# Mutating an antibody Fv against a Lachnospiraceae GNAT family acetyltransferase

The target is a GNAT family acetyltransferase from Lachnospiraceae.

Target sequence: MVQRKDLLHLSFYEKSPYLGSDGPLRYRIEKSEEGEDDAKKKVMKVTIWPGPFSFDKTPEEKMSSVNFEFKEEALDEIAKWISEKSSEMKES

Starting Fv, numbered sequentially along each chain: VH: EVKLQESGPSLVKPSQTLSLTCSVTGDSRGKNLISWIRQFPGNRLEYMGFVTIDGYRKYNPSLKSRISITRDTSKNQYYLDLNSVTTEDTAVYYCANYPLEYWGQGTTVTVSS VL: DIELTQSPATLSVTPGNSVSISCRASQSLKDSNGDDDLFWYQQKSHESPRLLIKYASELESGIPSRFSGSGSGTDFTLSINSVETEDLAVYFCQQDGTDIDTFGGGTKLEIK

Backbone model:
């Protein structure tokens, strides 16, 4: 299970992607953008995939991504979402 | 939660390369970004640089031509190489996680003939 | 390069009294999220630095509540309320902005 305390302060994600795992689930949290031109906004892109391989070694078709708002409160939502996906993966 | 431990030689001769290892254990928060910091005689702290788990590196400009920070993620080890050392590089060397929350105990390196 | 200037360089205090340590930055420490990337550390003799305060004012878990941080932008203060004898140490501020991190020169707290 991933809890909010397992994730860093929002300021970290300005500097670097975060890589973590929960059992067989791997995840990456990174700063990204969505929208076009004047409507571009900063988001946190969360990618999950089944292990054991790293992000760079895993085929894209095994990955799922969701965008969250780039704000501190979204990290609680991210922790919950990753935990739900981790539980679903273990049930299979 | 996170433990860091520095290791390497305590004595290095001028003009040689100083090579240190940081071993990290604990949760993934401690492994996503590792910094090297040194403390000179007289207490002054100098941030040397960092490496991220994705391999991104950033170095203090004062050290840029001499410093290399690398990692081996399979071993949870992070490495500092400082080339062409002089007696002015004598210091206590620390590794720490982000945001410098957990520090190793430090390792004293003396540069002397 | 962001310079951090600490003052005073040395403080001498009787236990039970309070002290304040100043850290001034050569430019604003606000990041793009509006947070102040300023941190405070305590270093006792022969020990590694110990994190006290994160993001200018957030107390690190396990640190006594007599320690507090305040300030914003370029002016920051570490306050120690009712100083105890074990607070004998050197105190450092540190910035973690978009450039390479820098540390203040330190403030030595002596106990009378």
């Amino acid at each position: 299970m991933v809890q909010r305390k397992d994730l860093l302060h929002l300021s970290f994600y300005e500097k670097s992607p975060y890589l973590g795992s929960d059992g067989p689930l791997r995840y990456r949290i990174e700063k990204s953008e969505e929208g076009e031109d004047d409507a571009k906004k900063k988001v946190m892109k969360v990618t999950i995939w089944p292990g054991p391989f790293s992000f760079d070694k895993t085929p894209e078709e095994k990955m799922s991504s969701v965008n969250f708002e780039f704000k501190e409160e979204a990290l609680d939502e991210i922790a919950k979402w990753i935990s739900e996906k981790s539980s679903e993966m273990k049930e299979s | 939660e996170v433990k860091l431990q520095e290791s390497g030689p305590s004595l290095v001769k001028p003009s040689q390369t100083l090579s240190l290892t940081c071993s990290v254990t604990g949760d993934s928060r401690g492994k996503n970004l590792i910094s090297w910091i040194r403390q000179f005689p007289g207490n002054r702290l100098e941030y040397m640089g960092f490496v991220t788990i994705d391999g991104y590196r950033k170095y203090n400009p004062s050290l840029k031509s001499r410093i290399s920070i690398t990692r081996d993620t399979s071993k949870n080890q992070y490495y500092l190489d400082l080339n062409s050392v002089t007696t002015e590089d004598t210091a206590v060397y620390y590794c720490a996680n982000y945001p410098l929350e957990y520090w190793g105990q430090g390792t004293t390196v003396t540069v002397s003939s | 390069d962001i310079e951090l200037t600490q003052s005073p360089a040395t403080l001498s205090v009787t236990p039970g009294n309070s002290v304040s340590i100043s850290c001034r930055a050569s430019q604003s420490l606000k990041d793009s999220n509006g947070d102040d990337d300023l941190f405070w550390y305590q270093q006792k003799s022969h020990e590694s630095p110990r994190l006290l305060i994160k993001y200018a004012s957030e107390l690190e878990s396990g640190i006594p509540s007599r320690f507090s941080g305040s300030g914003s932008g370029t002016d920051f203060t570490l306050s120690i309320n009712s100083v105890e004898t074990e607070d004998l140490a050197v105190y450092f501020c540190q910035q973690d902005g978009t450039d390479i991190d820098t540390f203040g020169g330190g403030t030595k707290l002596e106990i009378k």

All structures and binding changes here are predicted by computation, not measured in the lab.

## Trial 1: VH T52I and VL S32M

Consider VH T52I with VL S32M. Relative to the parent, here the starting design, predicted affinity is lowered. VH I52 reaches target Y18 and L19, while VL M32 trades serine's hydrogen bonds to target E14 and K42 for packing against them and F70. The pose shifts, and VH R29 and N32 lose hydrophobic contacts, which may outweigh the gains. The parent stays.

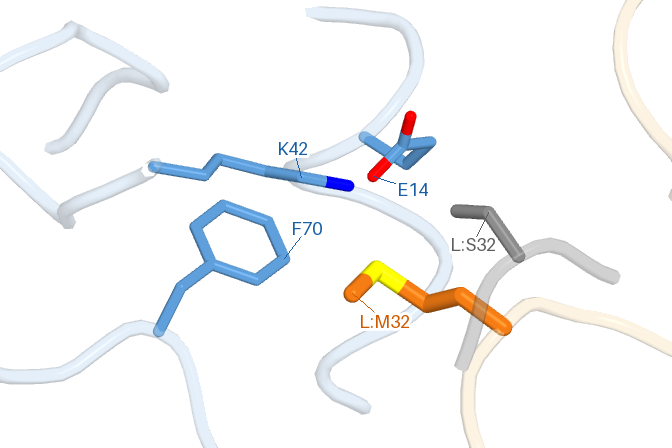
VL S32M is shown with the old side chain gray, the new one orange, and target E14, K42 and F70 blue. Each close-up shows one of several predicted models, with close polar atoms joined by dashes; the text counts only contacts that most of the models share.

## Trial 2: VH I53V and VL D31N

Our calculations indicate that VH I53V with VL D31N is roughly neutral toward complex formation. The smaller valine still meets target L19, and asparagine keeps aspartate's hydrogen bond to target S11, suggesting that this bond needs no charge. Neither mutation is kept.

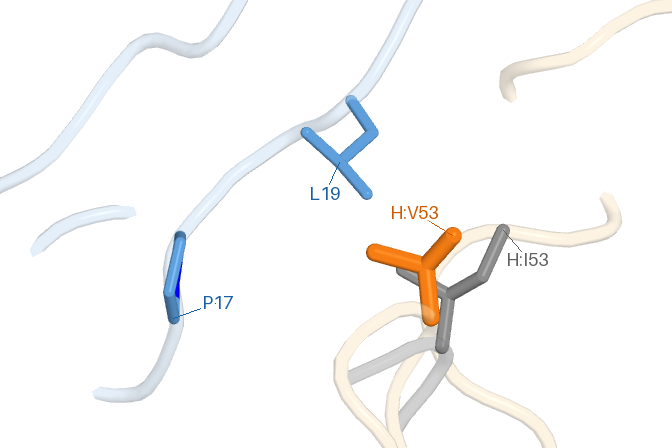
VH I53V is shown with target P17 and L19.

## Trial 3: VH L33Y and VH Y98F

Where VH L33Y and Y98F are made, predicted affinity falls sharply. In the parent, both positions rest against target F12, and VH Y98 also meets target K15. The variant cannot be placed reliably, so crowding by the larger VH Y33 is only a possibility. The parent stays.

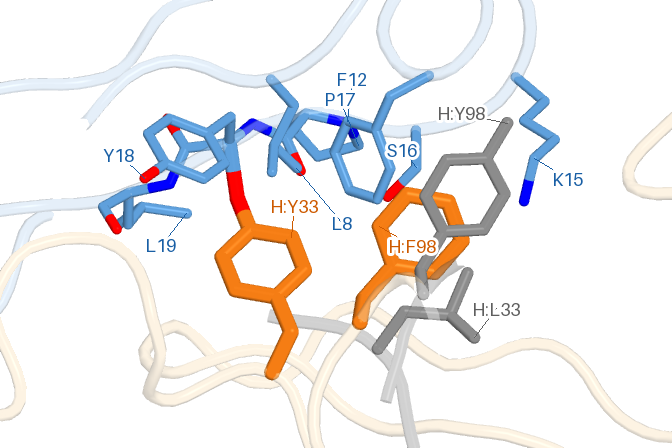
VH L33Y and Y98F are shown with target residues including F12 and K15.

## Trial 4: VH S28R and VL Y55L

The VH S28R and VL Y55L mutations severely compromise predicted affinity and are dropped. They replace a serine hydrogen-bonded to target Y18 and an aromatic ring lying against target H9. Either loss could matter, but the variant's binding geometry is too uncertain to tell.

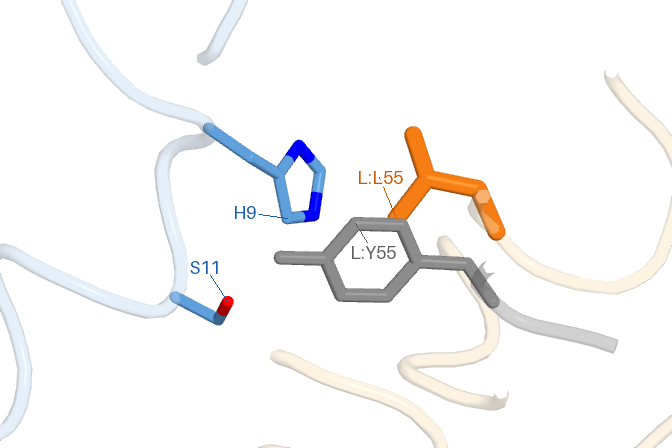
VL Y55L is shown with target H9 and S11.

## Trial 5: VH S28I and VL D35Q

The VH S28I and VL D35Q changes hurt predicted binding, so the parent stays. Isoleucine's side chain cannot reproduce the hydrogen bond to target Y18, and glutamine removes a negative charge beside target H9. Without a dependable model of this complex, both explanations are tentative.

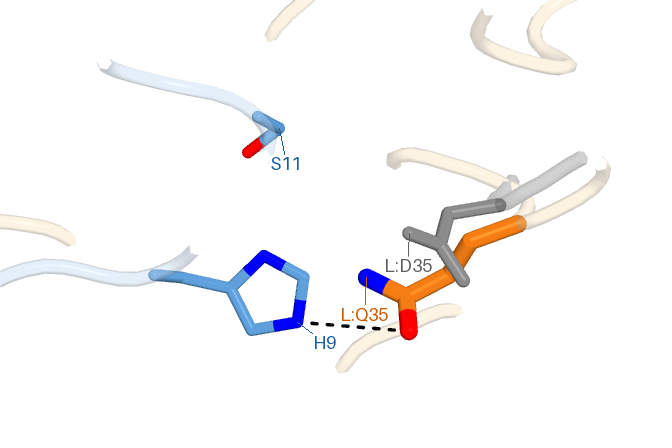
VL D35Q is shown with target H9 and S11.

## Trial 6: VL S32T and VL N33R

Consider VL S32T with N33R. Predicted affinity is greatly lowered, and the parent stays. Both original residues hydrogen-bond to target E14, and VL N33 also touches target L10. Arginine might seem a natural partner for glutamate, but no reliable arrangement emerges, perhaps because it is too long here.

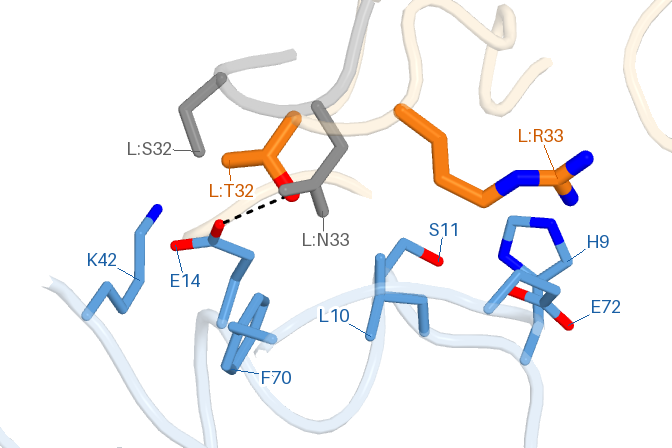
VL S32T and N33R are shown with target residues including L10, E14 and K42.

## Trial 7: VL S32T and VL N33E

Our calculations indicate that VL S32T with N33E disfavors complex formation. VL T32 keeps the hydrogen bond to target E14 but loses the one to K42. VL E33 still touches target L10 but no longer bonds to E14, plausibly because both are acidic. The pose also shifts, and the pair is dropped.

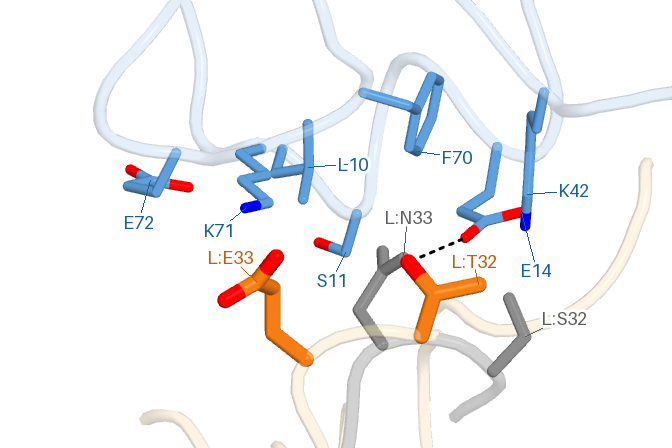
VL S32T and N33E are shown with target residues including L10, E14 and K42.

## Trial 8: VH I53V and VL S32D

Where VH I53V and VL S32D are made, predicted affinity climbs. VH V53 now contacts target P17 as well as L19. Nearby, VH S28 settles against target Y18, VH L33 reaches target K15, and VH N32 gains a backbone hydrogen bond to target S16.

VL D32 gives up serine's hydrogen bonds and sits near the like-charged target E14, so its contacts do not explain the gain. A closer VH fit may be responsible, but VH I53V brings no gain in trial 2, so it cannot take sole credit. This variant becomes the parent.

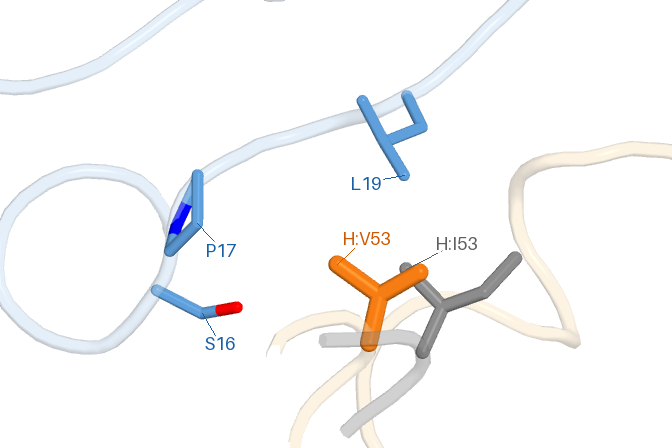
VH I53V is shown with target S16, P17 and L19.

## Trial 9: VH R29K and VL D31M

The VH R29K and VL D31M mutations severely compromise predicted affinity and are discarded. In the parent, VH R29 lies along target D6, L8 and Y18, while VL D31 hydrogen-bonds to target S11. Lysine lacks arginine's flat guanidinium group, and methionine is a poor hydrogen-bond partner. Either could contribute, though the variant's placement is unresolved.

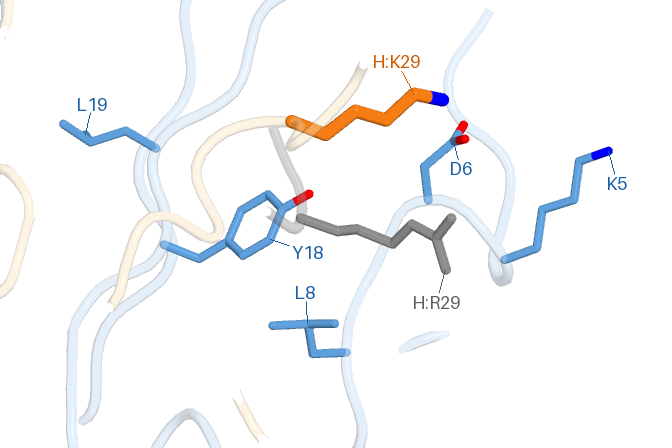
VH R29K is laid onto the parent's pose, with target residues including D6, L8 and Y18.

## Trial 10: VH L33V and VL D96M

The VH L33V and VL D96M changes badly hurt predicted binding. Valine shortens a side chain touching target F12 and K15, and methionine cannot form the salt bridge from VL D96 to that lysine. Poorer support for target K15 is a plausible cause, although no trustworthy structure shows it. The parent stays.

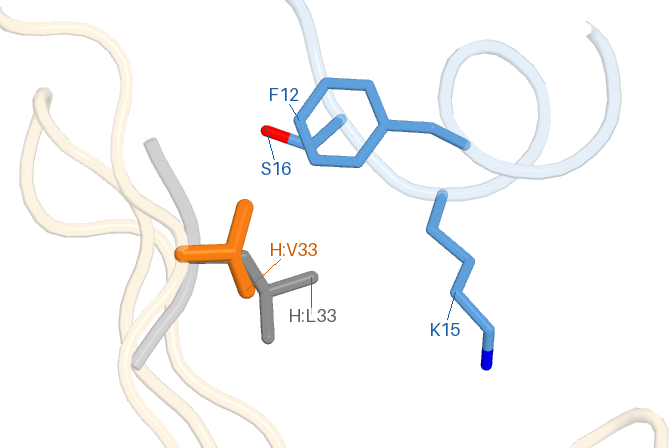
VH L33V is laid onto the parent's pose, with target F12, K15 and S16.

## Trial 11: VH Y98L and VL G97D

Consider VH Y98L with VL G97D. Predicted affinity is greatly lowered, and the pair is dropped. Leucine removes the ring against target F12 and K15, while aspartate replaces a glycine whose backbone hydrogen-bonds to target K15. The ring or glycine's flexibility may be needed, but the modelled complex is too uncertain to say.

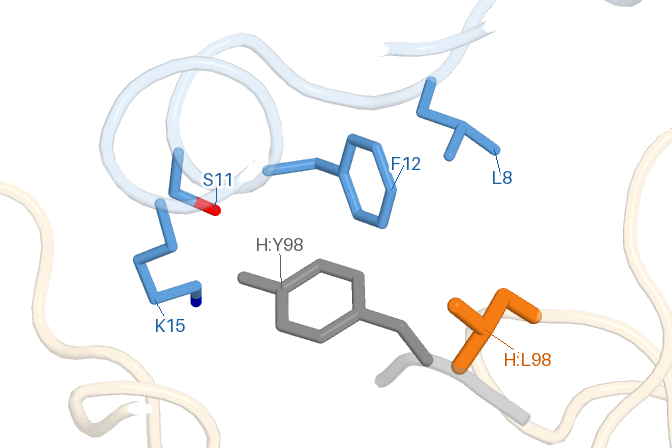
VH Y98L is shown with target L8, S11, F12 and K15.

## Trial 12: VH Y98F and VL Y55F

Our calculations indicate that VH Y98F with VL Y55F strongly disfavors complex formation. Each loses only a hydroxyl. VH F98 retains target F12 and K15 and adds S11, while VL F55 retains target H9 but loses S11. Despite new salt bridges elsewhere, VH contacts with target S16, P17 and Y18 gained in trial 8 disappear. These changes do not readily explain so large a drop. The parent stays.

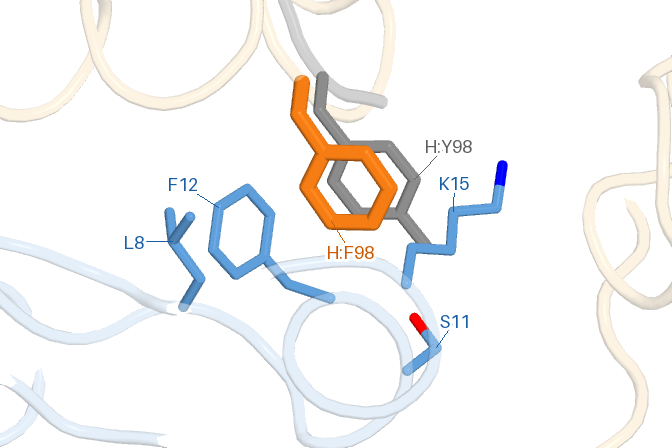
VH Y98F is shown with target L8, S11, F12 and K15.

## Trial 13: VH S28D and VH Y98F

Where VH S28D and Y98F are made, predicted affinity declines. VH D28 only grazes target Y18, VH F98 again keeps target F12 and K15, and VL D31 loses its hydrogen bond to target S11. Every pair containing VH Y98F fares worse, hinting that the hydroxyl matters, though none isolates it. The parent stays.

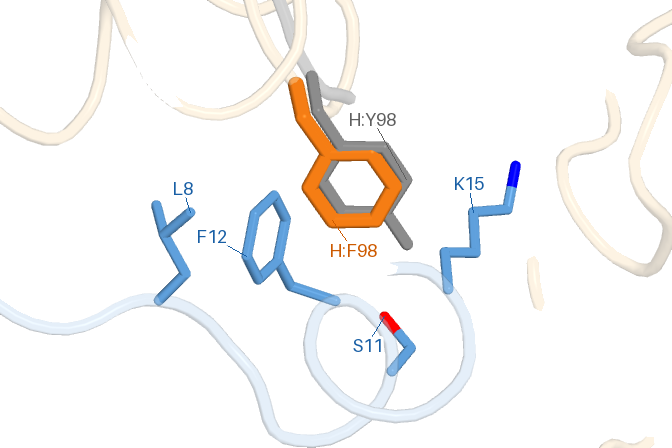
VH Y98F is shown beside target L8, S11, F12 and K15.

## Trial 14: VH L33S and VH Y98W

The VH L33S and Y98W mutations severely compromise predicted affinity and are not kept. Both positions still touch target F12 but let go of K15, with tryptophan meeting target L8 and H9 instead. A bigger ring apparently cannot make up for a smaller, polar neighbor.

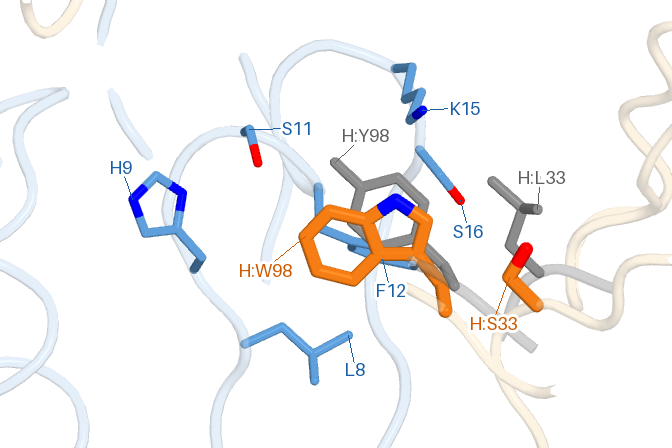
VH L33S and Y98W are shown with target residues including L8, H9, F12 and K15.

## Trial 15: VL G97L and VL D101E

The VL G97L and D101E changes hurt predicted binding. The glycine's backbone hydrogen bond to target K15 disappears, as does the aspartate's marginal contact, and neither replacement engages the target consistently. VL D99 forms a salt bridge to target K15, seemingly too little to compensate. The parent stays.

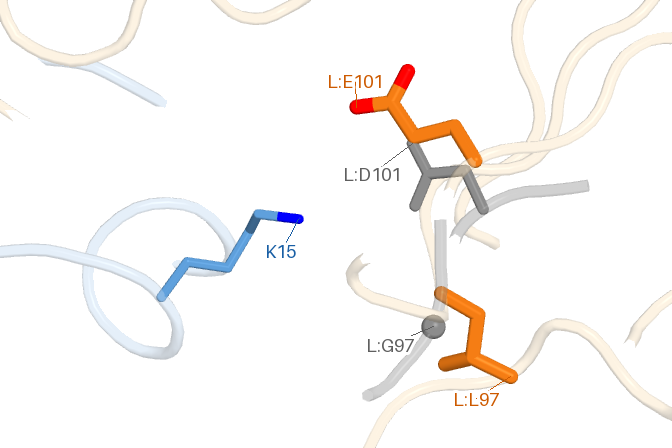
VL G97L and D101E are shown with target K15.

## Trial 16: VH N32Q and VL S57T

Consider VH N32Q with VL S57T. Relative to the parent, predicted affinity is raised. One methylene longer, VH Q32 reaches target L8 while keeping F12, Y18 and the hydrogen bond to the L19 backbone. Its bond to target S16 goes, but VH S28 and the VH R29 backbone regain hydrogen bonds to target Y18.

VL position 57 has no lasting target contact before or after, so glutamine is the likelier contributor, though it is not tested alone. This variant becomes the parent.

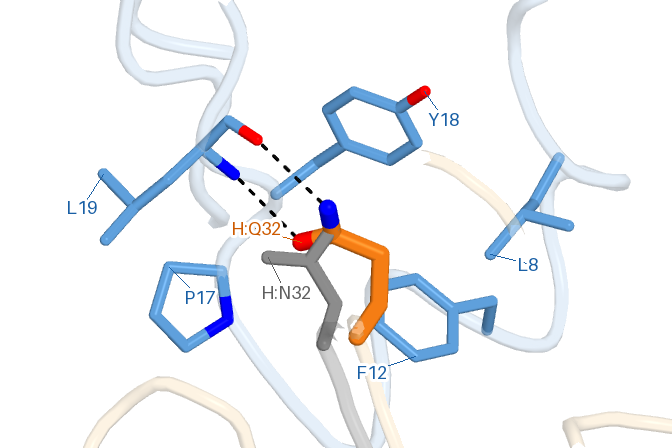
VH N32Q is shown with target L8, F12, P17, Y18 and L19.

## Trial 17: VH T52S and VH R57Q

Our calculations indicate that VH T52S with R57Q disfavors complex formation. Serine exchanges threonine's packing against target S16 for a hydrogen bond, and VH position 57 makes no consistent contact either way. The contacts do not clearly explain the loss. The parent stays.

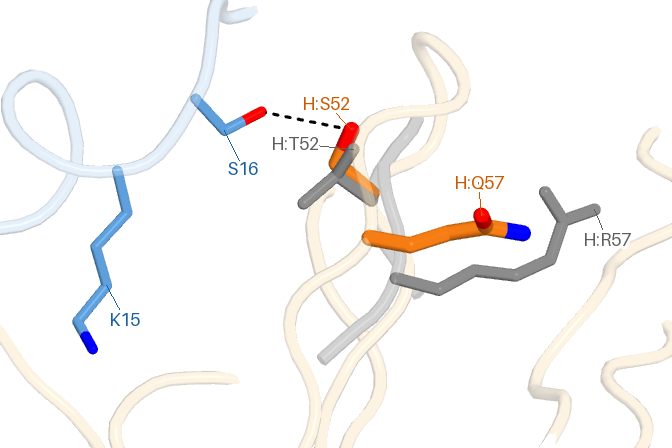
VH T52S and R57Q are shown with target K15 and S16.

## Trial 18: VL D37G and VL G97E

Where VL D37G and G97E are made, predicted affinity is roughly preserved. VL D37 only brushes target S11, so little is lost there. VL E97 loses the backbone hydrogen bond to target K15, suggesting that this bond alone does not account for trials 11 and 15. Neither mutation is kept.

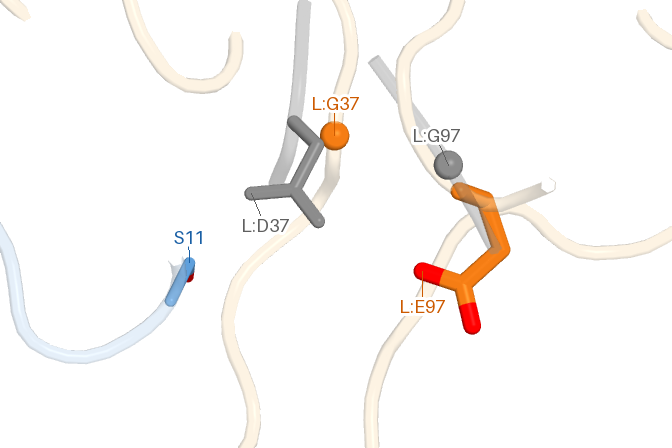
VL D37G and G97E are shown with target S11.

## The resulting design

The best design comes from trial 16 and carries VH N32Q, VH I53V, VL S32D and VL S57T. Its predicted binding is far better than the starting design's, with moderate confidence in the modelled interface.

Final sequence: VH: EVKLQESGPSLVKPSQTLSLTCSVTGDSRGKQLISWIRQFPGNRLEYMGFVTVDGYRKYNPSLKSRISITRDTSKNQYYLDLNSVTTEDTAVYYCANYPLEYWGQGTTVTVSS VL: DIELTQSPATLSVTPGNSVSISCRASQSLKDDNGDDDLFWYQQKSHESPRLLIKYATELESGIPSRFSGSGSGTDFTLSINSVETEDLAVYFCQQDGTDIDTFGGGTKLEIK

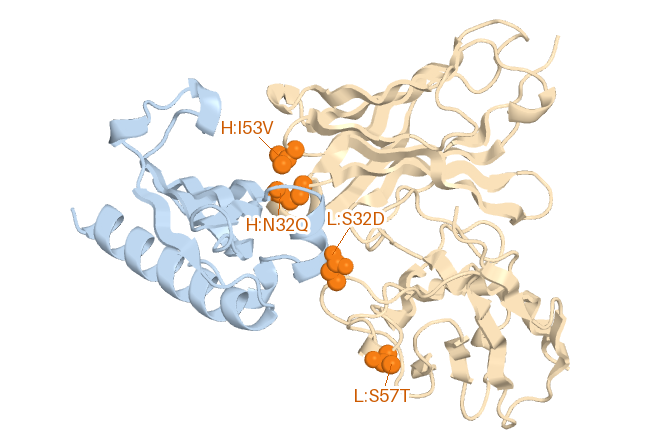
The final complex is shown with the target pale blue, the binder pale orange, and side chains that differ from the start as orange spheres.

## What this target wants from a binder

The predictions favor close packing around target L8, F12, Y18 and L19. That means arginine at VH 29, glutamine's reach and amide at VH 32, leucine at VH 33, a compact hydrophobe at VH 53 and tyrosine at VH 98. Small hydroxyl-bearing residues suit the margins, with VH S28 at target Y18 and VH T52 at target S16.

The favored design also keeps two salt bridges, VH D54 to target R28 and VL D96 to target K15. VL D31 supplies a polar partner for target S11, VL N33 meets target L10, and VL D35 and Y55 contact target H9. Aspartate is accepted at VL 32 despite the nearby target E14.

The predictions disfavor pairs that replace VH Y98 or VL Y55, resize VH L33, put bulk or charge at VH 28, charge VL 33, or remove the acid at VL 96. Because every trial changes two residues, these individual preferences remain inferences. Overall, the modelled gains come from modest substitutions that extend the packing while preserving the aromatic contacts and salt bridges.